Reshaping a nanobody against a helix-turn-helix domain

The starting design is a nanobody that meets a helix-turn-helix type 11 domain-containing protein from a Candidatus Lokiarchaeota archaeon with both its framework and its CDR loops.

Target sequence: MSNIEIKQIILEFLKRSYPKDFSVQEVANETKFHRNTVSVYLKVMVAEKKVLITRKIGKANLYSFLKL

Starting nanobody: DVQLVESGGGLVQPGGSLRLSCAASGRTISTDVVGWFRQAPGKAREFVVAIINGGSTVDAVSLEGRFTISRDNAKNTVYLQINSLRPEDTAVYYCASWAASYDSGGYPKLTLSYWGQGTLVTVSS

In silico complex, binder last:
């Protein structure tokens, strides 16, 4: 089935949560999507300039909505 | 067989309100991620609002809080309340659910999605 809707849900979750940032695992916990799916879409949305990697804690990136 | 059936669409005046229903059969959707999407003529389907983990809701920020989702687990039904209707809200509204399973580590894993047929909302200009 279409994964575009999952991407949209993740993006809107980040928008509504702005300026808070989240790890992949935190987004997966909040949205009930698998962490591998969340990771793929967060990376895609960073490349699309919709999401920003705000910081790194250990090896984990944290992500937030990119508000300009 | 799993079915989602939307109802409640119709012709409404600008500034009005409307409640859409999404009745599920064939499975209990109380633990699914459930959302509303809409598609206006000539446009891509867009996200409106969803119920996610623990019953929390996420709505599209551009819709300015005019769309509220709720769930009645006893009726296996999800609702969309639309307030302050505008002509640009004219669209076919779809409900969708994503059944989650859990892997051996206890993490949710999306396996299946189900979609309704849609219900038309027309807001007069």
């Amino acid at each position: 089935m279409s994964n575009i809707e999952i991407k949209q849900i993740i993006l809107e979750f980040l928008k509504r949560s702005y300026p808070k940032d989240f790890s992949v695992q935190e987004v997966a916990n909040e949205t009930k999507f698998h962490r591998n799916t969340v990771s793929v879409y967060l990376k895609v949305m960073v490349a699309e300039k919709k999401v920003l990697i705000t910081r790194k804690i250990g090896k984990a990136n944290l992500y937030s909505f990119l508000k300009l | 067989d799993v079915q989602l059936v939307e109802s409640g669409g119709g012709l409404v005046q600008p500034g009005g309100s409307l409640r859409l229903s999404c009745a599920a059969s064939g499975r209990t959707i109380s633990t699914d991620v459930v959302g509303w999407f809409r598609q206006a003529p000539g446009k891509a389907r867009e996200f409106v609002v969803a119920i996610i983990n623990g019953g929390s809701t996420v709505d599209a920020v551009s819709l300015e809080g005019r769309f509220t989702i709720s769930r009645d687990n006893a009726k296996n039904t999800v609702y969309l309340q639309i307030n302050s209707l505008r002509p640009e809200d004219t669209a076919v509204y779809y409900c969708a659910s994503w059944a989650a399973s859990y892997d051996s580590g206890g993490y949710p894993k999306l396996t299946l999605s189900y979609w309704g047929q849609g219900t038309l909302v027309t807001v007069s200009s």

Numbering runs sequentially along each chain, without an antibody scheme. The effect of each sequence change is inferred from modelling, so structures and outcomes alike are computed, not measured.

The binder's framework residues Phe37, Phe47 and Trp115 lie against the target helix bearing Glu5 and Ile9, while its Arg45 forms a salt bridge with Glu5. CDR2 spans that helix and the end of another, at target Asn29 to Thr31. CDR1 and CDR3 reach the target's loop of Lys32, Phe33 and His34. Each variant is compared with the parent sequence, the best design up to that point.

1. What does V58R do in CDR2, where valine rests against the target's Glu12 and Phe13? The result is a predicted loss, and the variant cannot be placed with confidence. Arginine might pair with Glu12, but it probably covers Phe13 less well than a compact hydrophobic group does.

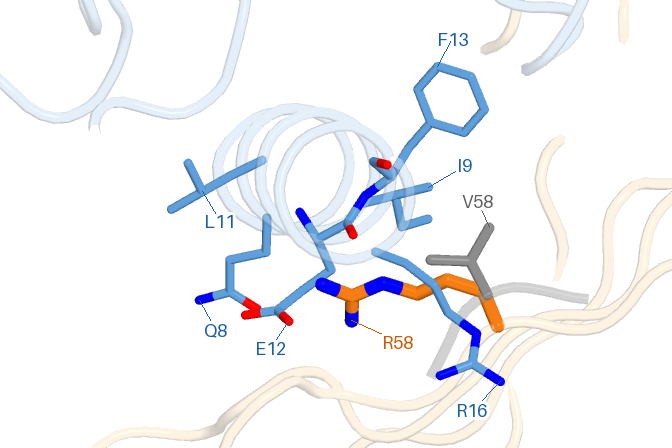
V58R near target Glu12, Phe13 and Arg16, with the old side chain gray, the new one orange and target residues blue. The close-ups each come from a single predicted structure, whose polar contacts are dashed; some don't hold up in repeat predictions, and the text doesn't count them.

2. Binder Asn53 hydrogen-bonds to the backbones of target Asn29 and Glu30 and touches Lys32, so how does N53E fare? It is computed to be unfavorable and leaves the pose uncertain. A longer, acidic side chain may crowd this helix end and repel Glu30.

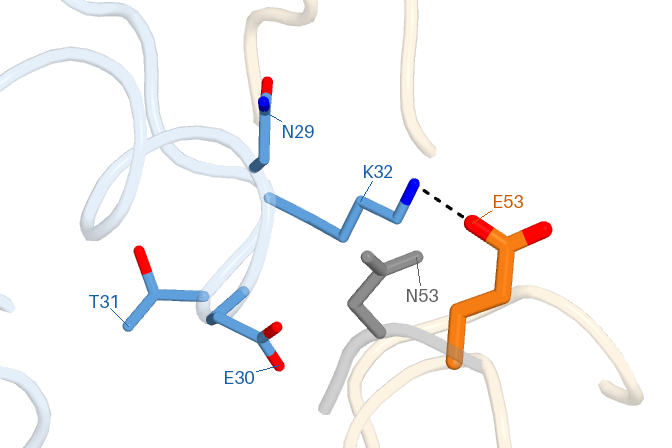
N53E beside target Asn29, Glu30 and Lys32.

3. What about I52Y/N53R/Y107K, which changes that asparagine along with Ile52, against target Thr31, and Tyr107, against Gln25 and Arg35? The trio brings a predicted loss, with no reliable pose. Added bulk in CDR2 or a positive charge near Arg35 could be responsible, but the effects cannot be separated.

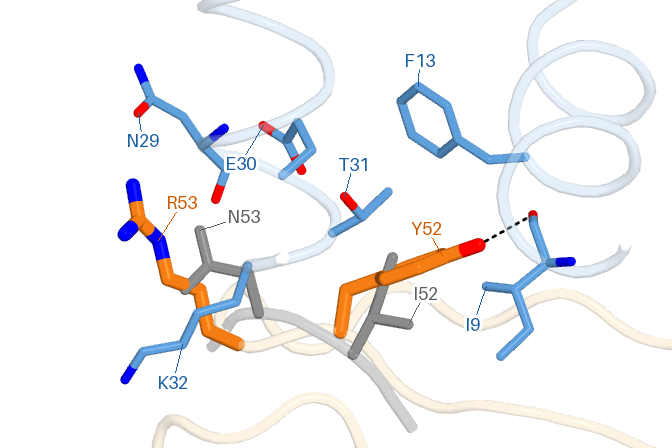
I52Y/N53R with target Phe13 and Asn29 to Lys32.

4. Binder Gly54 only grazes target Lys32, so what follows from G54D? A loss is predicted, and the binder's placement becomes doubtful. The turn may need glycine's flexibility, and aspartate would put a negative charge near target Glu30.

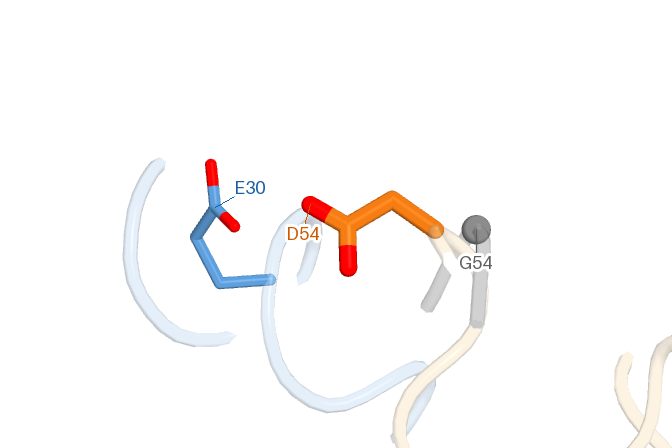
G54D next to target Glu30.

5. How does T31D/V33E/K109S do, given that the binder's Thr31 brushes target Lys32, Val33 lies against Lys32 and Phe33, and Lys109 meets His34? The combination is computed to be unfavorable, and no dependable pose emerges. Burying glutamate beside Phe33 may be costly, though this variant does not isolate it.

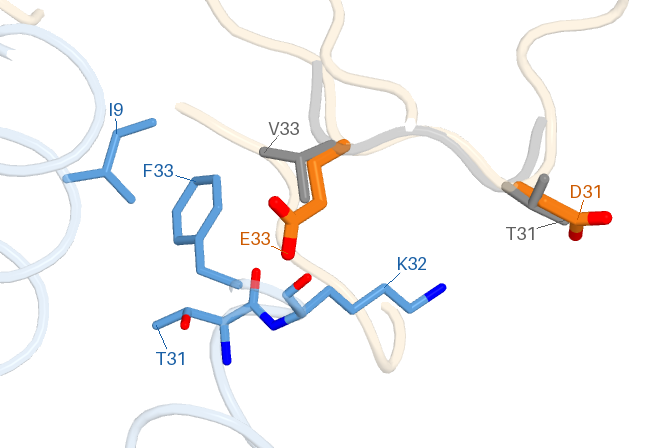
T31D/V33E near target Thr31, Lys32 and Phe33.

6. And N53W/Y107D/L110I, which replaces Asn53 at the helix end, Tyr107 by target Gln25 and Arg35, and Leu110 against Ile6 and Phe33? This gives a predicted loss and an unresolved pose. Tryptophan may be too large for position 53, but either of the other mutations could contribute.

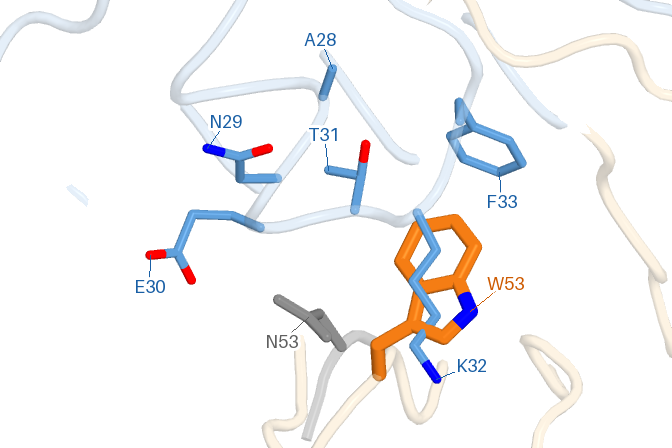
N53W against target Ala28 to Phe33.

7. What happens with T31D/V33S/D59E, which alters the binder's Thr31 and Val33, both by target Lys32, and Asp59, salt-bridged to Arg16? The predicted gain is large, and this becomes the parent sequence. The pose shifts: Ser33 hydrogen-bonds to the backbone of target Thr31, Asp31 makes a backbone hydrogen bond with Lys32, and binder Ile52 reaches Phe13 and Glu30. The Arg16 salt bridge and hydrogen bonds to target Gln8, Glu12 and Asn29 disappear. A closer fit around the target's loop may outweigh them, although no single mutation can be credited from this variant.

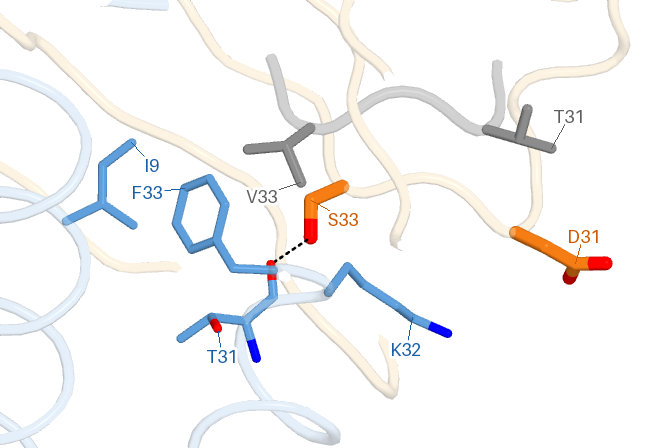
T31D/V33S with target Thr31, Lys32 and Phe33.

8. Binder Asn53 now hydrogen-bonds to target Lys32 and to the Glu30 backbone, so what does N53I do? It produces a large predicted loss, with no trustworthy pose. Isoleucine's branched, nonpolar side chain probably obstructs the close approach of the two backbones.

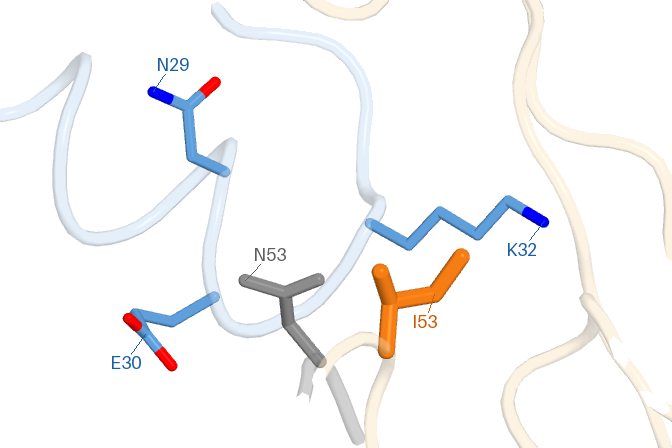
N53I beside target Asn29, Glu30 and Lys32.

9. What of S33D/N53D/S56G, with Ser33 bonded to target Thr31, Asn53 to Glu30 and Lys32, and Ser56 skimming Arg16? It is computed to be strongly unfavorable, and the pose is uncertain. Two new carboxylates near backbone carbonyls are plausible causes, since neither can donate a hydrogen bond, but all three mutations share the result.

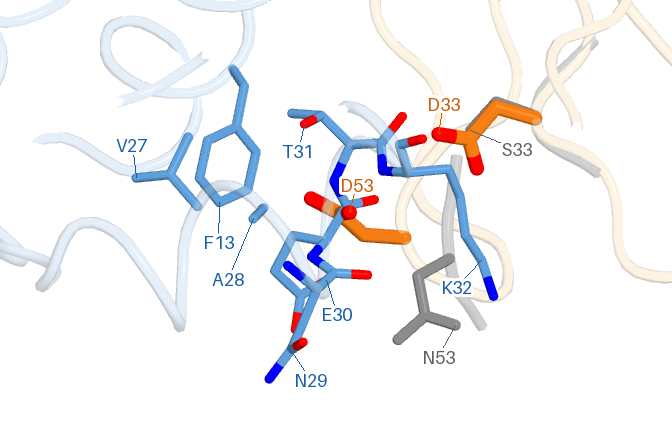
S33D/N53D near target Asn29 to Lys32.

10. Does D103E matter, when Asp103 in CDR3 has no lasting contact with the target? It yields a predicted gain and joins the parent sequence. Glu103 has no stable contact either, so the contacts do not explain the result.

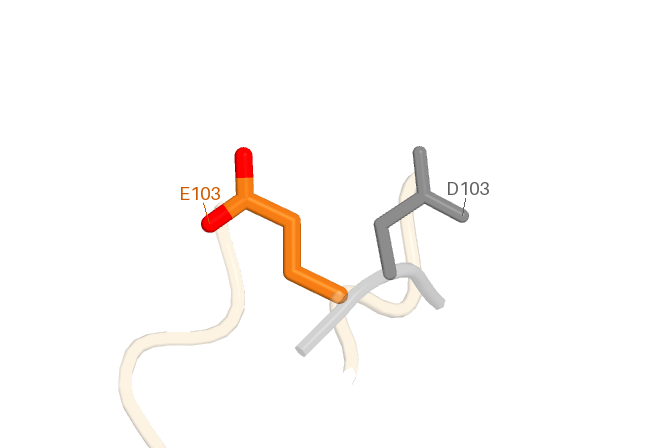
D103E, with no target residue near enough to be drawn.

11. Binder Leu110 now leans on target His34, so what comes of L110W? The prediction is essentially unchanged, and leucine stays. Tryptophan keeps His34 and also reaches Asn36 and Thr37, but covering more of this polar surface seems to add little.

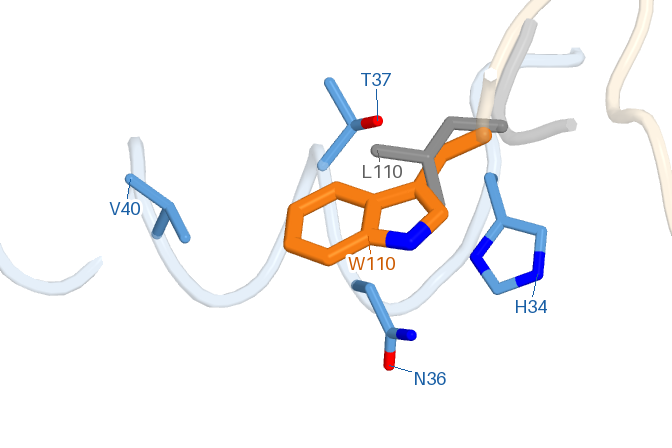
L110W by target His34, Asn36 and Thr37.

12. How does I52L fare where isoleucine touches the target's Phe13, Glu30 and Thr31? The swap is computed to be favorable and is carried forward. Leucine retains Phe13 and Thr31, while binder Asn53 trades its Lys32 hydrogen bond for one to the Asn29 backbone. Moving the branch point away from the main chain may let CDR2 settle more comfortably.

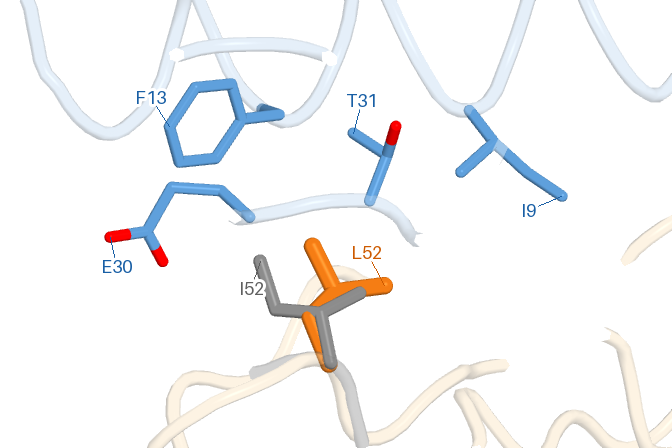
I52L among target Phe13, Glu30 and Thr31.

13. What does N53G do to a residue that bonds to the backbones of target Asn29 and Glu30 and rests on Lys32? A gain is predicted, and glycine enters the parent sequence. Gly53 keeps the backbone bond to Glu30, binder Gly54 and Ser56 add bonds to that same residue, and Ser56 reaches Phe13. The Asn29 bond goes, as does binder Asp31's bond to Lys32. Removing the side chain apparently lets the turn close in, which fits the predicted losses with larger residues here.

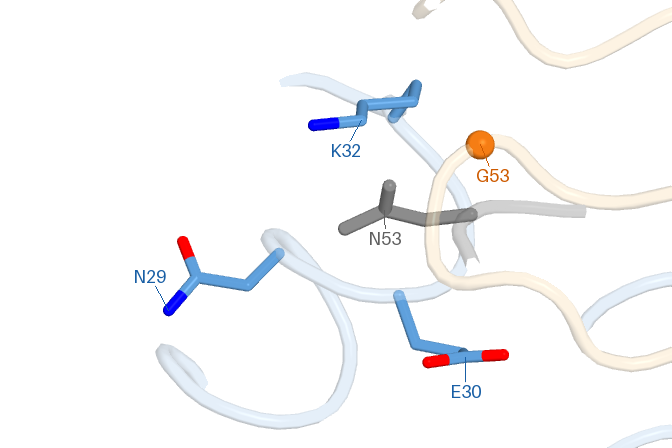
N53G beside target Asn29, Glu30 and Lys32.

14. What is the effect of W98N in CDR3, where tryptophan touches target Met1, Ile9, Lys32 and Phe33 and bonds to the Thr31 backbone? The outcome is a large predicted loss. Asparagine keeps only Phe33, and binder Phe37 loses Met1 and Ile9 despite some new packing nearby. The indole seems to fill a hydrophobic hollow that a small amide cannot.

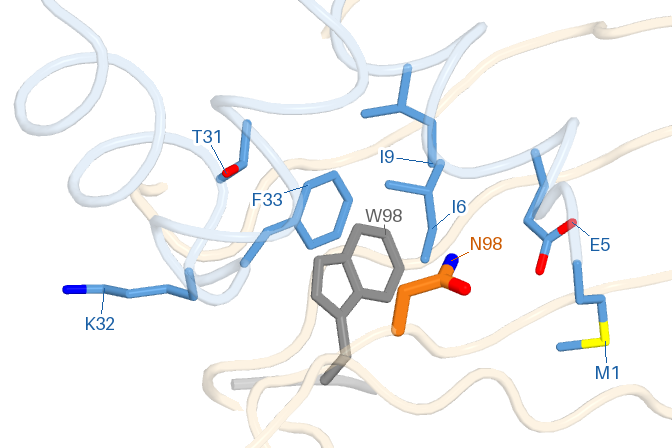
W98N among target Met1, Ile9, Thr31, Lys32 and Phe33.

15. With binder Gly54 now bonded backbone to backbone with target Glu30, how does G54Y do? It is computed to be unfavorable. Tyrosine lies against Asn29 and Glu30, but the backbone bond vanishes, along with binder Ser56's bonds to Glu30. As with aspartate, a side chain here probably disturbs the turn.

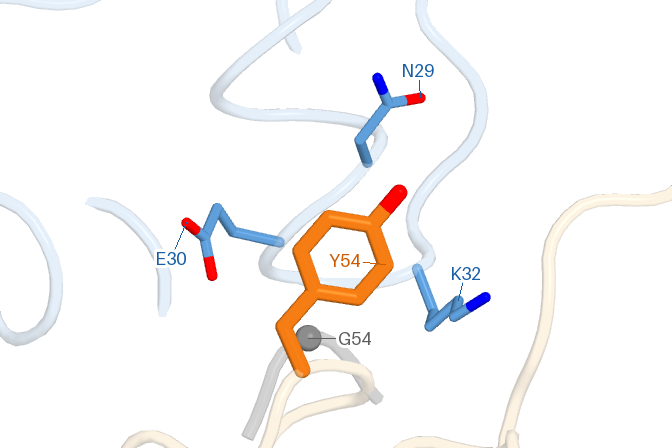
G54Y near target Asn29, Glu30 and Lys32.

16. Binder Ser33 bonds to the backbone of target Thr31 and touches Lys32, so what follows from S33A? A large loss is predicted. Alanine rests on Phe33 instead, and binder Phe37 loses Met1 and Ile9, although Gly53 picks up a backbone bond to Thr31. Since only a hydroxyl is removed, its hydrogen bond likely helps set the pose.

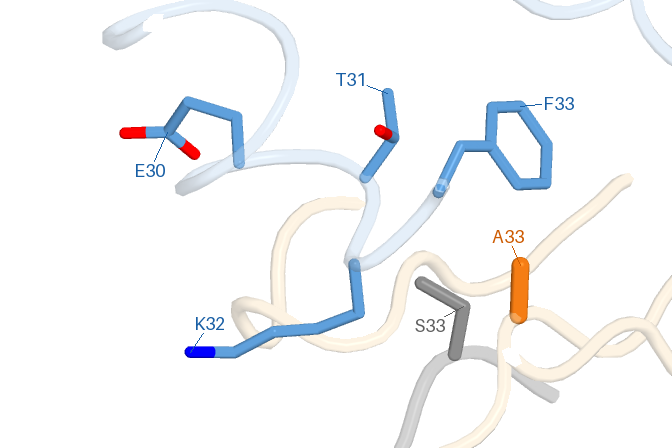
S33A with target Thr31, Lys32 and Phe33.

17. What about D31T, which restores the original threonine where aspartate only skims target Lys32? The variant is computed to be about neutral, and Asp31 remains. Threonine makes the same faint contact, suggesting that the charge matters little in this parent sequence.

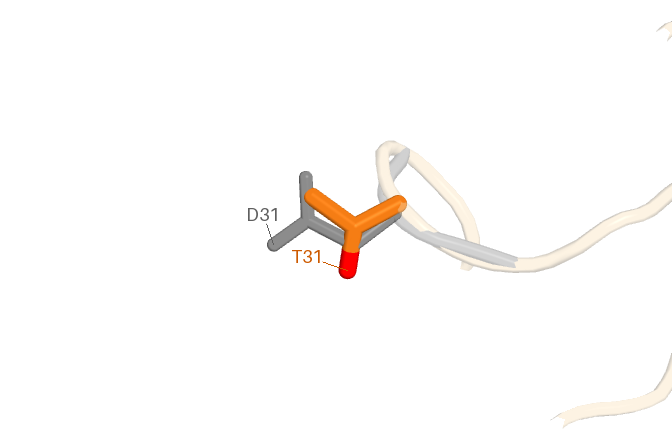
D31T, with no target residue close enough to appear.

18. Binder Lys109 makes a glancing contact with target His34, so what does K109S do? No appreciable change is predicted, and lysine is kept. Serine grazes His34 too, as one would expect of a position at the rim of the interface.

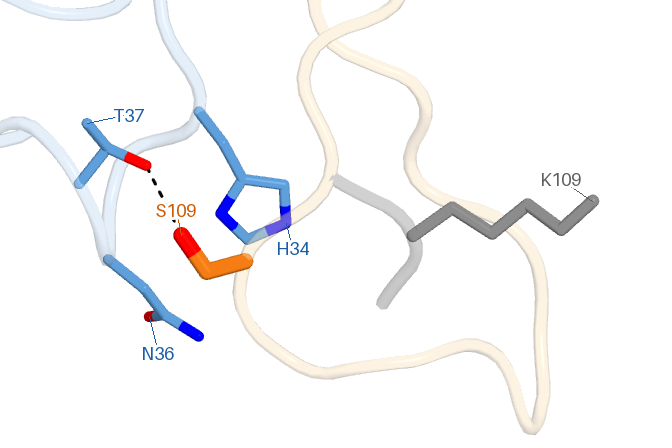
K109S near target His34, Asn36 and Thr37.

The best design overall is variant 13, carrying T31D/V33S/I52L/N53G/D59E/D103E. It shows a large predicted gain over the start, and its interface is modelled with confidence.

Final nanobody: DVQLVESGGGLVQPGGSLRLSCAASGRTISDDSVGWFRQAPGKAREFVVAILGGGSTVEAVSLEGRFTISRDNAKNTVYLQINSLRPEDTAVYYCASWAASYESGGYPKLTLSYWGQGTLVTVSS

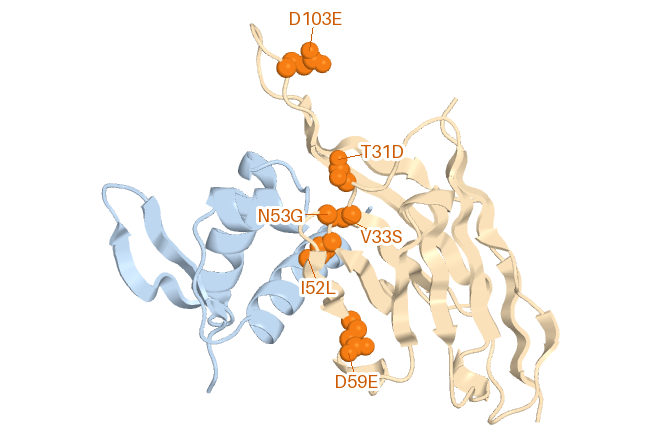
The whole final complex, with the target pale blue, the binder pale orange and side chains that differ from the start as orange spheres.

What does this target want from a binder? The predictions favor hydrophobic cover for its Met1, Ile9 and Phe33, with tryptophan at binder position 98 and support from framework Phe37 and Phe47. Target Phe13 suits medium-sized aliphatic residues, Leu52 and Val58. The backbone at target Glu30 and Thr31 calls for closely placed hydrogen-bond partners: a small hydroxyl at binder position 33, and glycines at 53 and 54 that bring the turn and Ser56 within reach. The final model also pairs binder Arg45 with Glu5 and lays Ala100, Tyr102 and Thr111 along target Lys32 to Arg35, though none of these was varied.

The predictions disfavor bulk or charge at binder positions 53 and 54, arginine at 58, shrinking Trp98 to asparagine and removing the Ser33 hydroxyl. Acids at 33 are suspect, but appear only in combinations. Positions 31, 109 and 110 tolerate the single mutations tried, and glutamate is favored at 103 for reasons the contacts leave open.